Biochemist: The target is a RelE/ParE family toxin from a type II toxin-antitoxin system of Pseudomonadota, and the site is a mostly helical surface. The binder is a nanobody, numbered sequentially rather than by an antibody scheme.

Target: MRRYRVLRHPSVADDLADIAWLIADYAGREIALRKVDEIETVIQELGKVPHKGSLRSEIAHGLRAIPAAGKGVVCFTVDDEHQVVRIVAIGYAGSDWTRVTQNRT

Starting nanobody: EVQLVESGGGTVQPGGSLRLSCEVSGTFFIIVEMGWDRQAPGKQRELVATISRTGSIYYADSVKGRFAISRDKDKNTVYLEMNNLKPEDTAVYYCDVFALLLRTGRLVDSWGQGTQVTVSS

Predicted starting complex, target first:
């Protein structure tokens, strides 16, 4: 099975940490653990099946978005020439991920 | 994984002060929240204070106005300044961390071995 590399914008770690705090504050640490694990699973599956999600060209050329963990969205691009998926941003529960994504593309 | 080392415990008289420290070490992690729990002999563990990555602070009612939590972001260290200590504050104090591991993208909820605080005349 051909697998793409999954790379992440440096700020994606902060996106995940912010989401973890939001969920833990609202719903508890056990739920935060589970939701972040679901988001990570979606991210890793993009290495196997990179052309998932909805194309969102109105935000940035080649940008794709896929739901994760109910209220989450993973925003990414696919570089077929180098076989790379680039995770650009992760949003959750009404965050302004569209504008955040544009600032990183 | 992360590792936690508590220090600063000891024996003091009622009305005394102690400062607890907890250093969090490991590779490639972001702290989401840190805090302190305590457990007295024969009693259930209770949450004492927390501080989040955004600076939000919580205190249990039993310690409000007497204890102060703070953190040093440069050293991944959390402190608990304990003032006007009372016999009922006697317990093992555990540092607690809720962290994102960057290599795996997973959250962990970890705590240390504890440090004894004894308040007696």
């Amino acid at each position: 099975m051909r697998r793409y590399r999954v790379l992440r914008h440096p700020s994606v770690a902060d996106d995940l940490a912010d989401i973890a705090w939001l969920i833990a504050d609202y719903a508890g640490r056990e739920i935060a653990l589970r939701k972040v694990d679901e988001i990570e699973t979606v991210i890793q599956e993009l290495g196997k099946v990179p052309h998932k999600g909805s194309l969102r060209s109105e935000i940035a050329h080649g940008l794709r978005a896929i739901p994760a963990a109910g209220k989450g969205v993973v925003c990414f691009t696919v570089d077929d020439e180098h076989q790379v998926v680039r995770i650009v941003a992760i949003g959750y529960a009404g965050s302004d991920w569209t504008r955040v994504t544009q600032n990183r593309t | 994984e992360v590792q936690l080392v508590e220090s600063g415990g000891g024996t003091v008289q009622p009305g005394g002060s102690l400062r607890l420290s907890c250093e969090v070490s490991g590779t490639f992690f972001i702290i989401v929240e840190m805090g302190w729990d305590r457990q007295a002999p024969g009693k259930q563990r209770e949450l004492v204070a927390t501080i989040s990555r955004t600076g939000s602070i919580y205190y249990a009612d039993s310690v409000k106005g007497r204890f102060a939590i703070s953190r040093d972001k440069d050293k991944n260290t959390v402190y608990l300044e304990m003032n006007n200590l009372k016999p009922e504050d006697t317990a093992v104090y555990y540092c607690d961390v809720f962290a994102l591991l960057l290599r795996t993208g997973r959250l962990v909820d970890s705590w240390g071995q504890g440090t004894q605080v004894t308040v007696s005349s």

Structural biologist: All structures and binding outcomes here are predicted, not measured. Each variant is built on the running best and compared with it.

Biochemist: What does R53A+L100V do?

Structural biologist: It ranks far lower, with no reliable pose. Alanine cannot keep the salt bridges from CDR2's R53 to target D14 and D18, and valine shortens CDR3's L100, which lies against target L16 and A17. Either loss could be responsible.

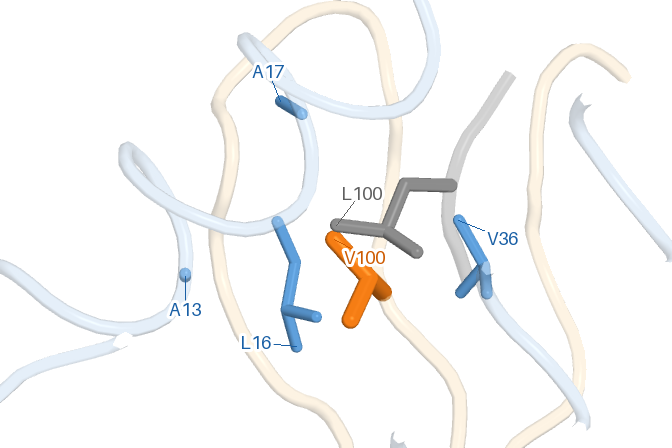
L100V near target L16 and A17, with the old side chain gray, the new orange and target residues blue. Dashes in these pictures mark polar contacts in a single prediction; the text counts only contacts that most of the models share.

Biochemist: And I31V+T54Y+D109A?

Structural biologist: The predicted effect is strongly negative. CDR1 position 31 makes no stable contact either way. In CDR2, Y54 gains packing on target D18 and W21 and a hydrogen bond to D18. But CDR3's D109 loses its salt bridge to target R29, the likeliest cost.

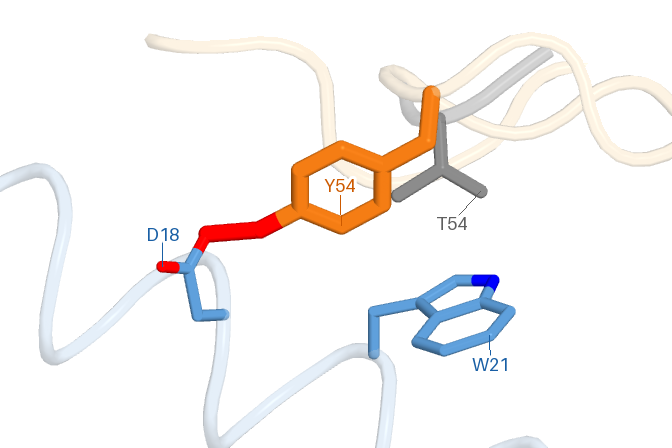
T54Y with target D18 and W21.

Biochemist: What about F98L, in CDR3?

Structural biologist: It is superior by the score and becomes the running best. Phenylalanine touches target A24, R29, A32 and L33, whereas leucine keeps only R29, and the nanobody's D109 stops packing against that arginine. The contacts do not explain the gain.

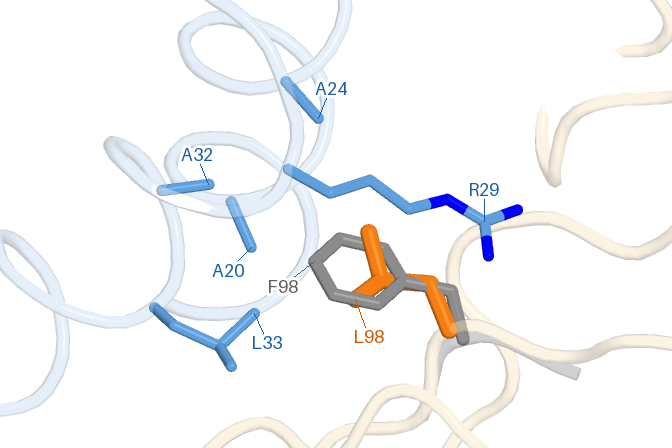
F98L with target A24, R29, A32 and L33.

Biochemist: And V32A, in CDR1?

Structural biologist: It is predicted to impair binding severely, leaving no dependable pose. Valine rests against target A17, A20 and W21. Small alanines leave room for a partner's side chain, and valine's branches probably fill that space.

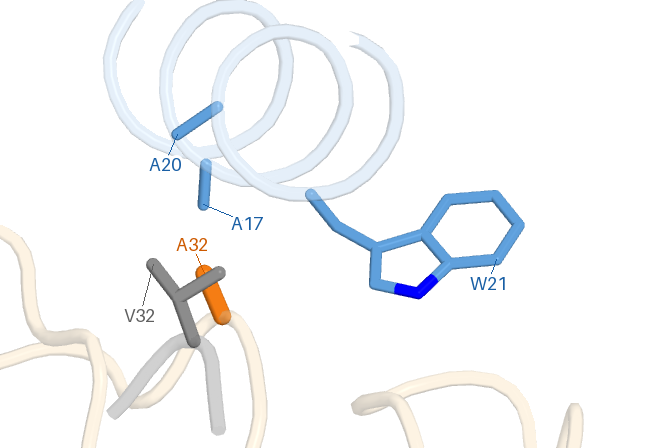
V32A with target A17, A20 and W21.

Biochemist: How does R53F+T54M+L107F fare?

Structural biologist: Far lower in rank, without a credible pose. R53's salt bridges go, methionine replaces a threonine that grazes target W21, and a ring replaces CDR3's L107, which nestles among target A20, A32, L33 and V36. Their effects cannot be separated.

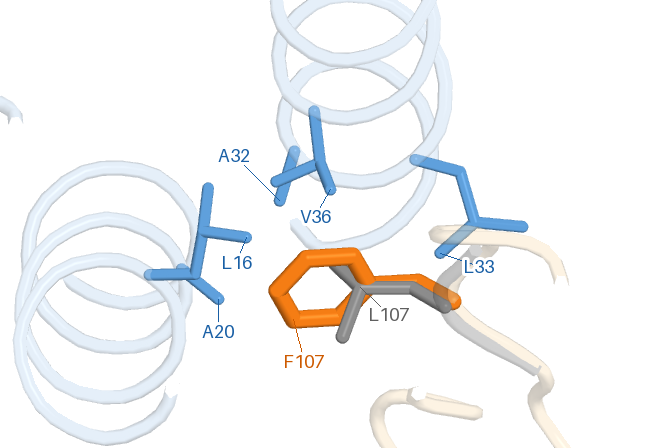
L107F overlaid on the earlier pose, near target A20, A32, L33 and V36.

Biochemist: What about T54Y+S56D, both in CDR2?

Structural biologist: The pair is expected to help and is carried forward. The old residues only brush target W21. Both new ones pack against it, and Y54 hydrogen-bonds to target D18. This suggests tyrosine was not the problem in the variant with D109A.

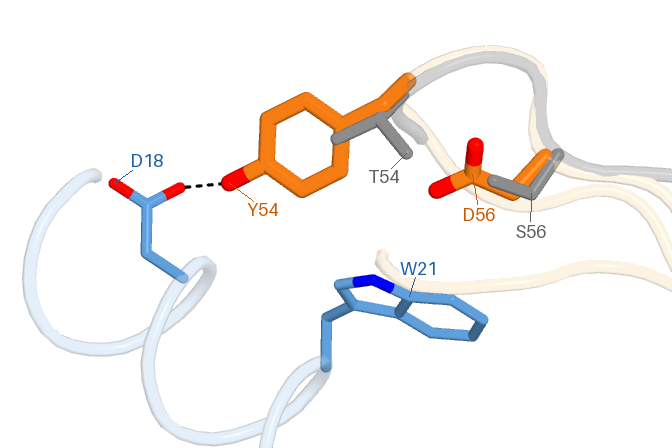
T54Y+S56D with target D18 and W21.

Biochemist: And L98W?

Structural biologist: It is far inferior by the score, and the pose becomes uncertain. Leucine lies against target R29. Since leucine outranks phenylalanine and tryptophan does much worse, space here is probably limited.

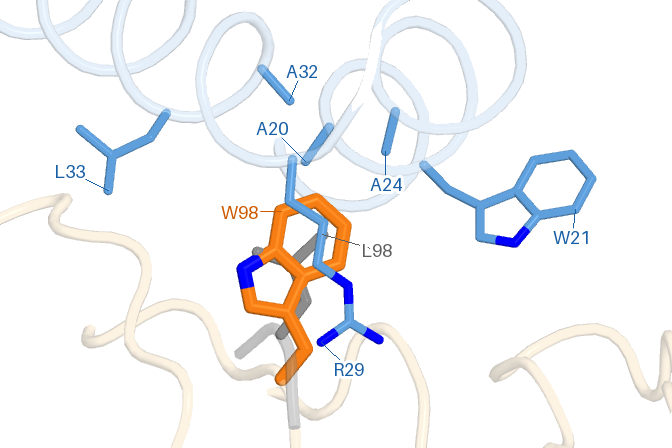
L98W with target A24, R29, A32 and L33.

Biochemist: What does L100F+T104I+L107F do in CDR3?

Structural biologist: It is expected to hurt badly, and no trustworthy pose emerges. L100 now touches target A13 as well as L16 and A17, while T104 only skims target E40. Rings replacing both well-packed leucines may crowd the helical surface.

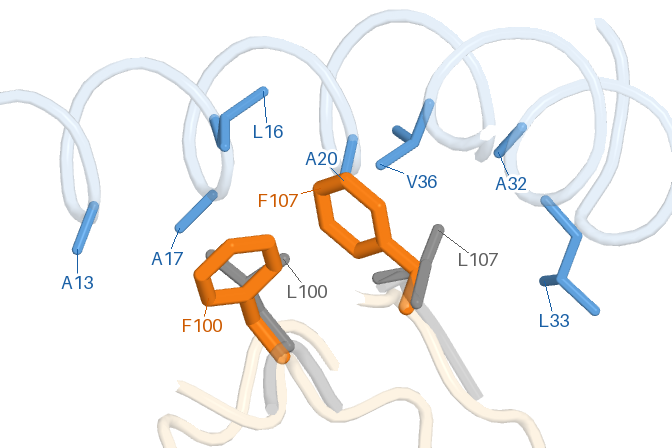
L100F+L107F overlaid on the earlier pose, near target L16, A17, L33 and V36.

Biochemist: And Y54H+L98P+L107F?

Structural biologist: That ranks much lower, with no settled pose. It alters the tyrosine bonded to target D18 and the leucines against target R29 and V36. Proline could distort the CDR3 backbone, though L107F is also a recurring suspect.

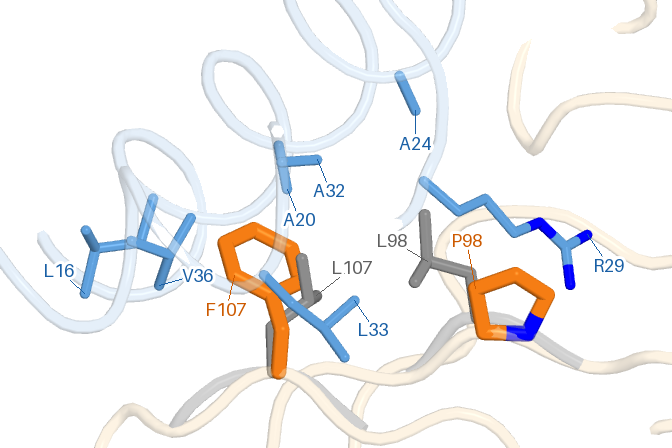
L98P+L107F overlaid on the earlier pose, near target R29, L33 and V36.

Biochemist: How about Y54N+D109Q?

Structural biologist: The predicted effect is negative. Asparagine loses the hydrogen bond to target D18 and hardly reaches W21. Neutral glutamine lies against target R29 but gives up aspartate's salt bridge and its contact with target L33. Both may contribute.

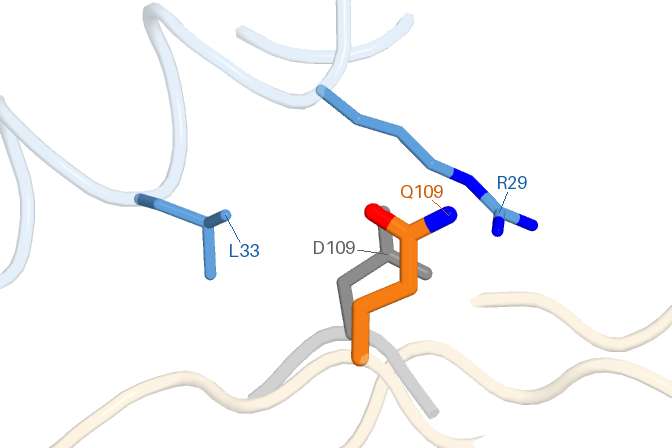
D109Q with target R29 and L33.

Biochemist: And D96E+L107Y+D109E, all in CDR3?

Structural biologist: This is predicted to impair binding greatly, and its placement is unreliable. Both aspartates form salt bridges with target R29, and glutamate preserves their charge. Longer reach could matter, as could a bulky, polar ring in L107's hydrophobic patch.

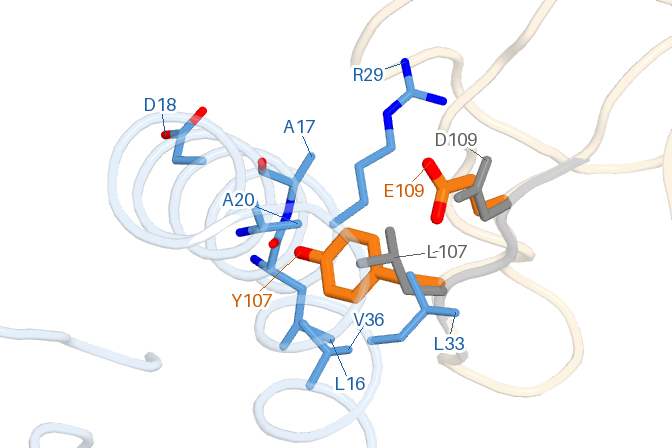
L107Y+D109E overlaid on the earlier pose, near target R29, L33 and V36.

Biochemist: What about Y54F+L107G+D109S?

Structural biologist: It ranks far lower. F54 keeps target W21 but lacks the hydroxyl for D18, glycine largely vacates the hydrophobic patch, and serine loses the salt bridge to target R29. New contacts, from L98 to target L33 and from T104's backbone to target R8, apparently cannot compensate.

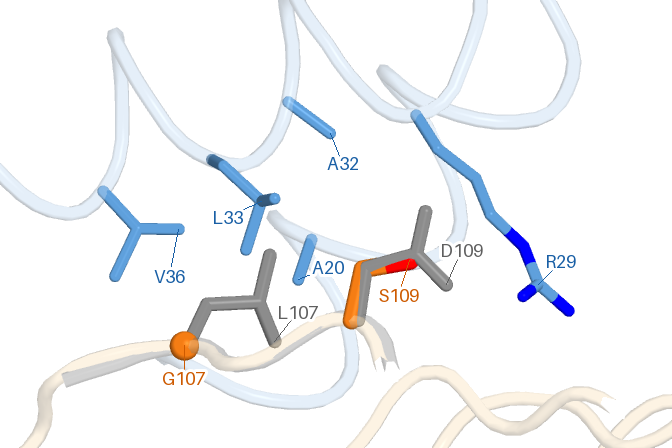
L107G+D109S with target A20, R29, A32, L33 and V36.

Biochemist: And E33R+D109S?

Structural biologist: The predicted effect is sharply negative, with no convincing pose. CDR1's E33 touches target W21 and, like D109, pairs with target R29. Removing both acids and placing a positive charge near that arginine probably turns attraction into repulsion.

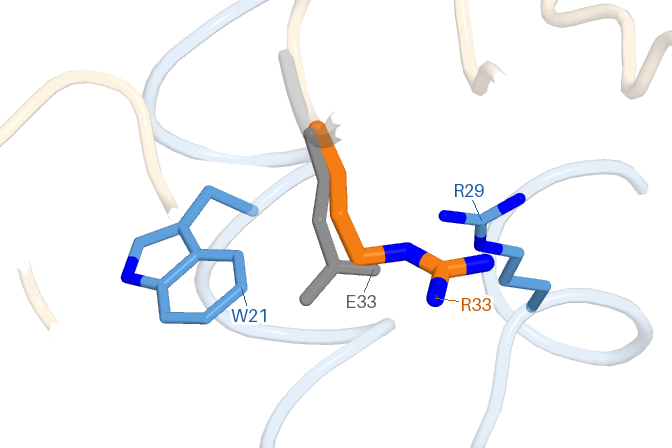
E33R overlaid on the earlier pose, with target W21 and R29.

Biochemist: What does Y58K+G105S+D109E do?

Structural biologist: It is predicted to improve binding and becomes the running best. In CDR2, K58 forms a salt bridge with target D25, where tyrosine had no stable contact. In CDR3, S105 hydrogen-bonds to target R8 and packs against E40, both only grazed by glycine. E109 retains the bridge to target R29. Elsewhere, I30 gains target A17 and L100 loses A13. No single substitution can take the credit.

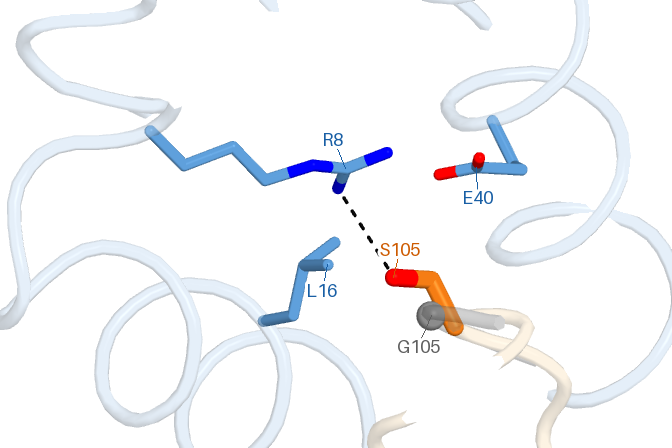
G105S with target R8, L16 and E40.

Biochemist: And L102W+L107F+E109Y?

Structural biologist: Much inferior by the score, with the pose in doubt. In CDR3, L102 only brushes target A13, but L107 fills the hydrophobic patch and E109 pairs with target R29. Added bulk and lost charge are both plausible causes.

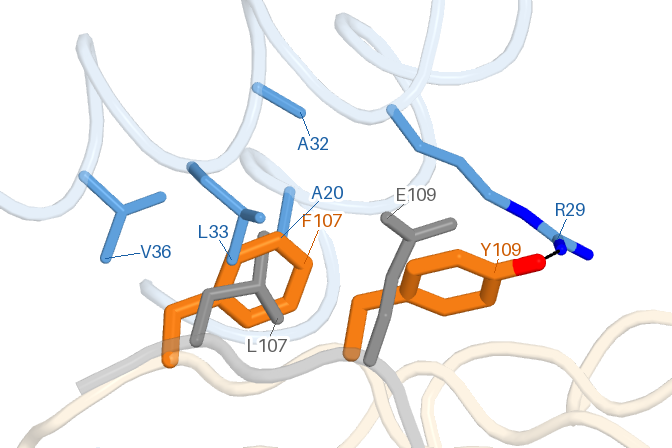
L107F+E109Y with target R29, A32, L33 and V36.

Biochemist: How does Y54P+D96Q+S105W fare?

Structural biologist: It ranks higher and is kept. Proline retains target W21 but loses D18, and glutamine trades a salt bridge with target R29 for a hydrogen bond. Tryptophan gives up serine's hydrogen bond but spreads across target R8, A13 and E40. L102 gains target A13, while D56 leaves W21. The broader packing may outweigh the polar losses, though nothing isolates it.

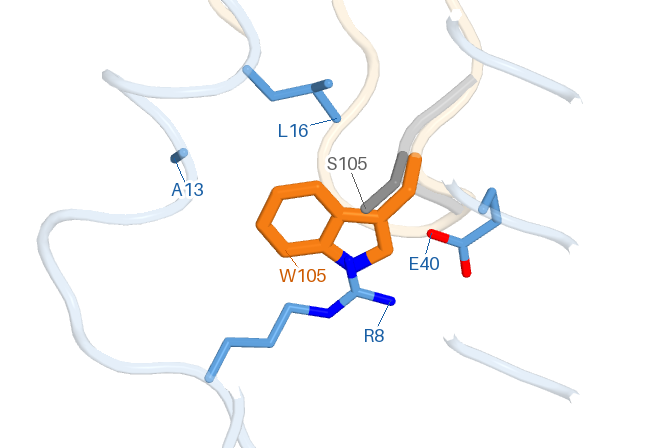
S105W with target R8, A13 and E40.

Biochemist: Which design is best overall?

Structural biologist: That one, carrying T54P+S56D+Y58K+D96Q+F98L+G105W+D109E. It ranks far higher than the start, with a confidently predicted interface.

Final nanobody: EVQLVESGGGTVQPGGSLRLSCEVSGTFFIIVEMGWDRQAPGKQRELVATISRPGDIKYADSVKGRFAISRDKDKNTVYLEMNNLKPEDTAVYYCQVLALLLRTWRLVESWGQGTQVTVSS

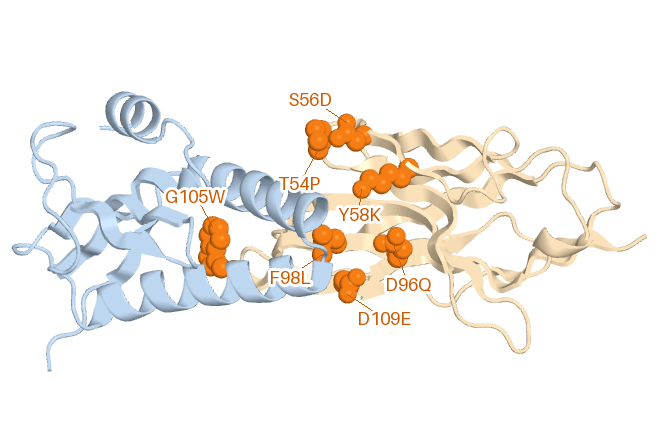
The final complex, target pale blue and nanobody pale orange, with side chains that differ from the start as orange spheres.

Biochemist: So what does this target want from a binder?

Structural biologist: The predictions favor moderately sized aliphatic side chains against its helices: V32 on target A17, A20 and W21, L98 beside target R29, L100 on target L16 and A17, and L107 among target A20, A32, L33 and V36. Around these, they favor complementary charges: E33 and an acid at 109 for target R29, R53 for target D14 and D18, and K58 for target D25. Position 54 accepts tyrosine or proline against target W21, 96 accepts aspartate or glutamine, and 105 has room for tryptophan.

They disfavor shrinking V32 or putting tryptophan at 98, each shown by a single substitution. Replacing R53, L100 or L107, or removing the charge at 33 or 109, also looks best avoided, although that evidence comes only from combinations.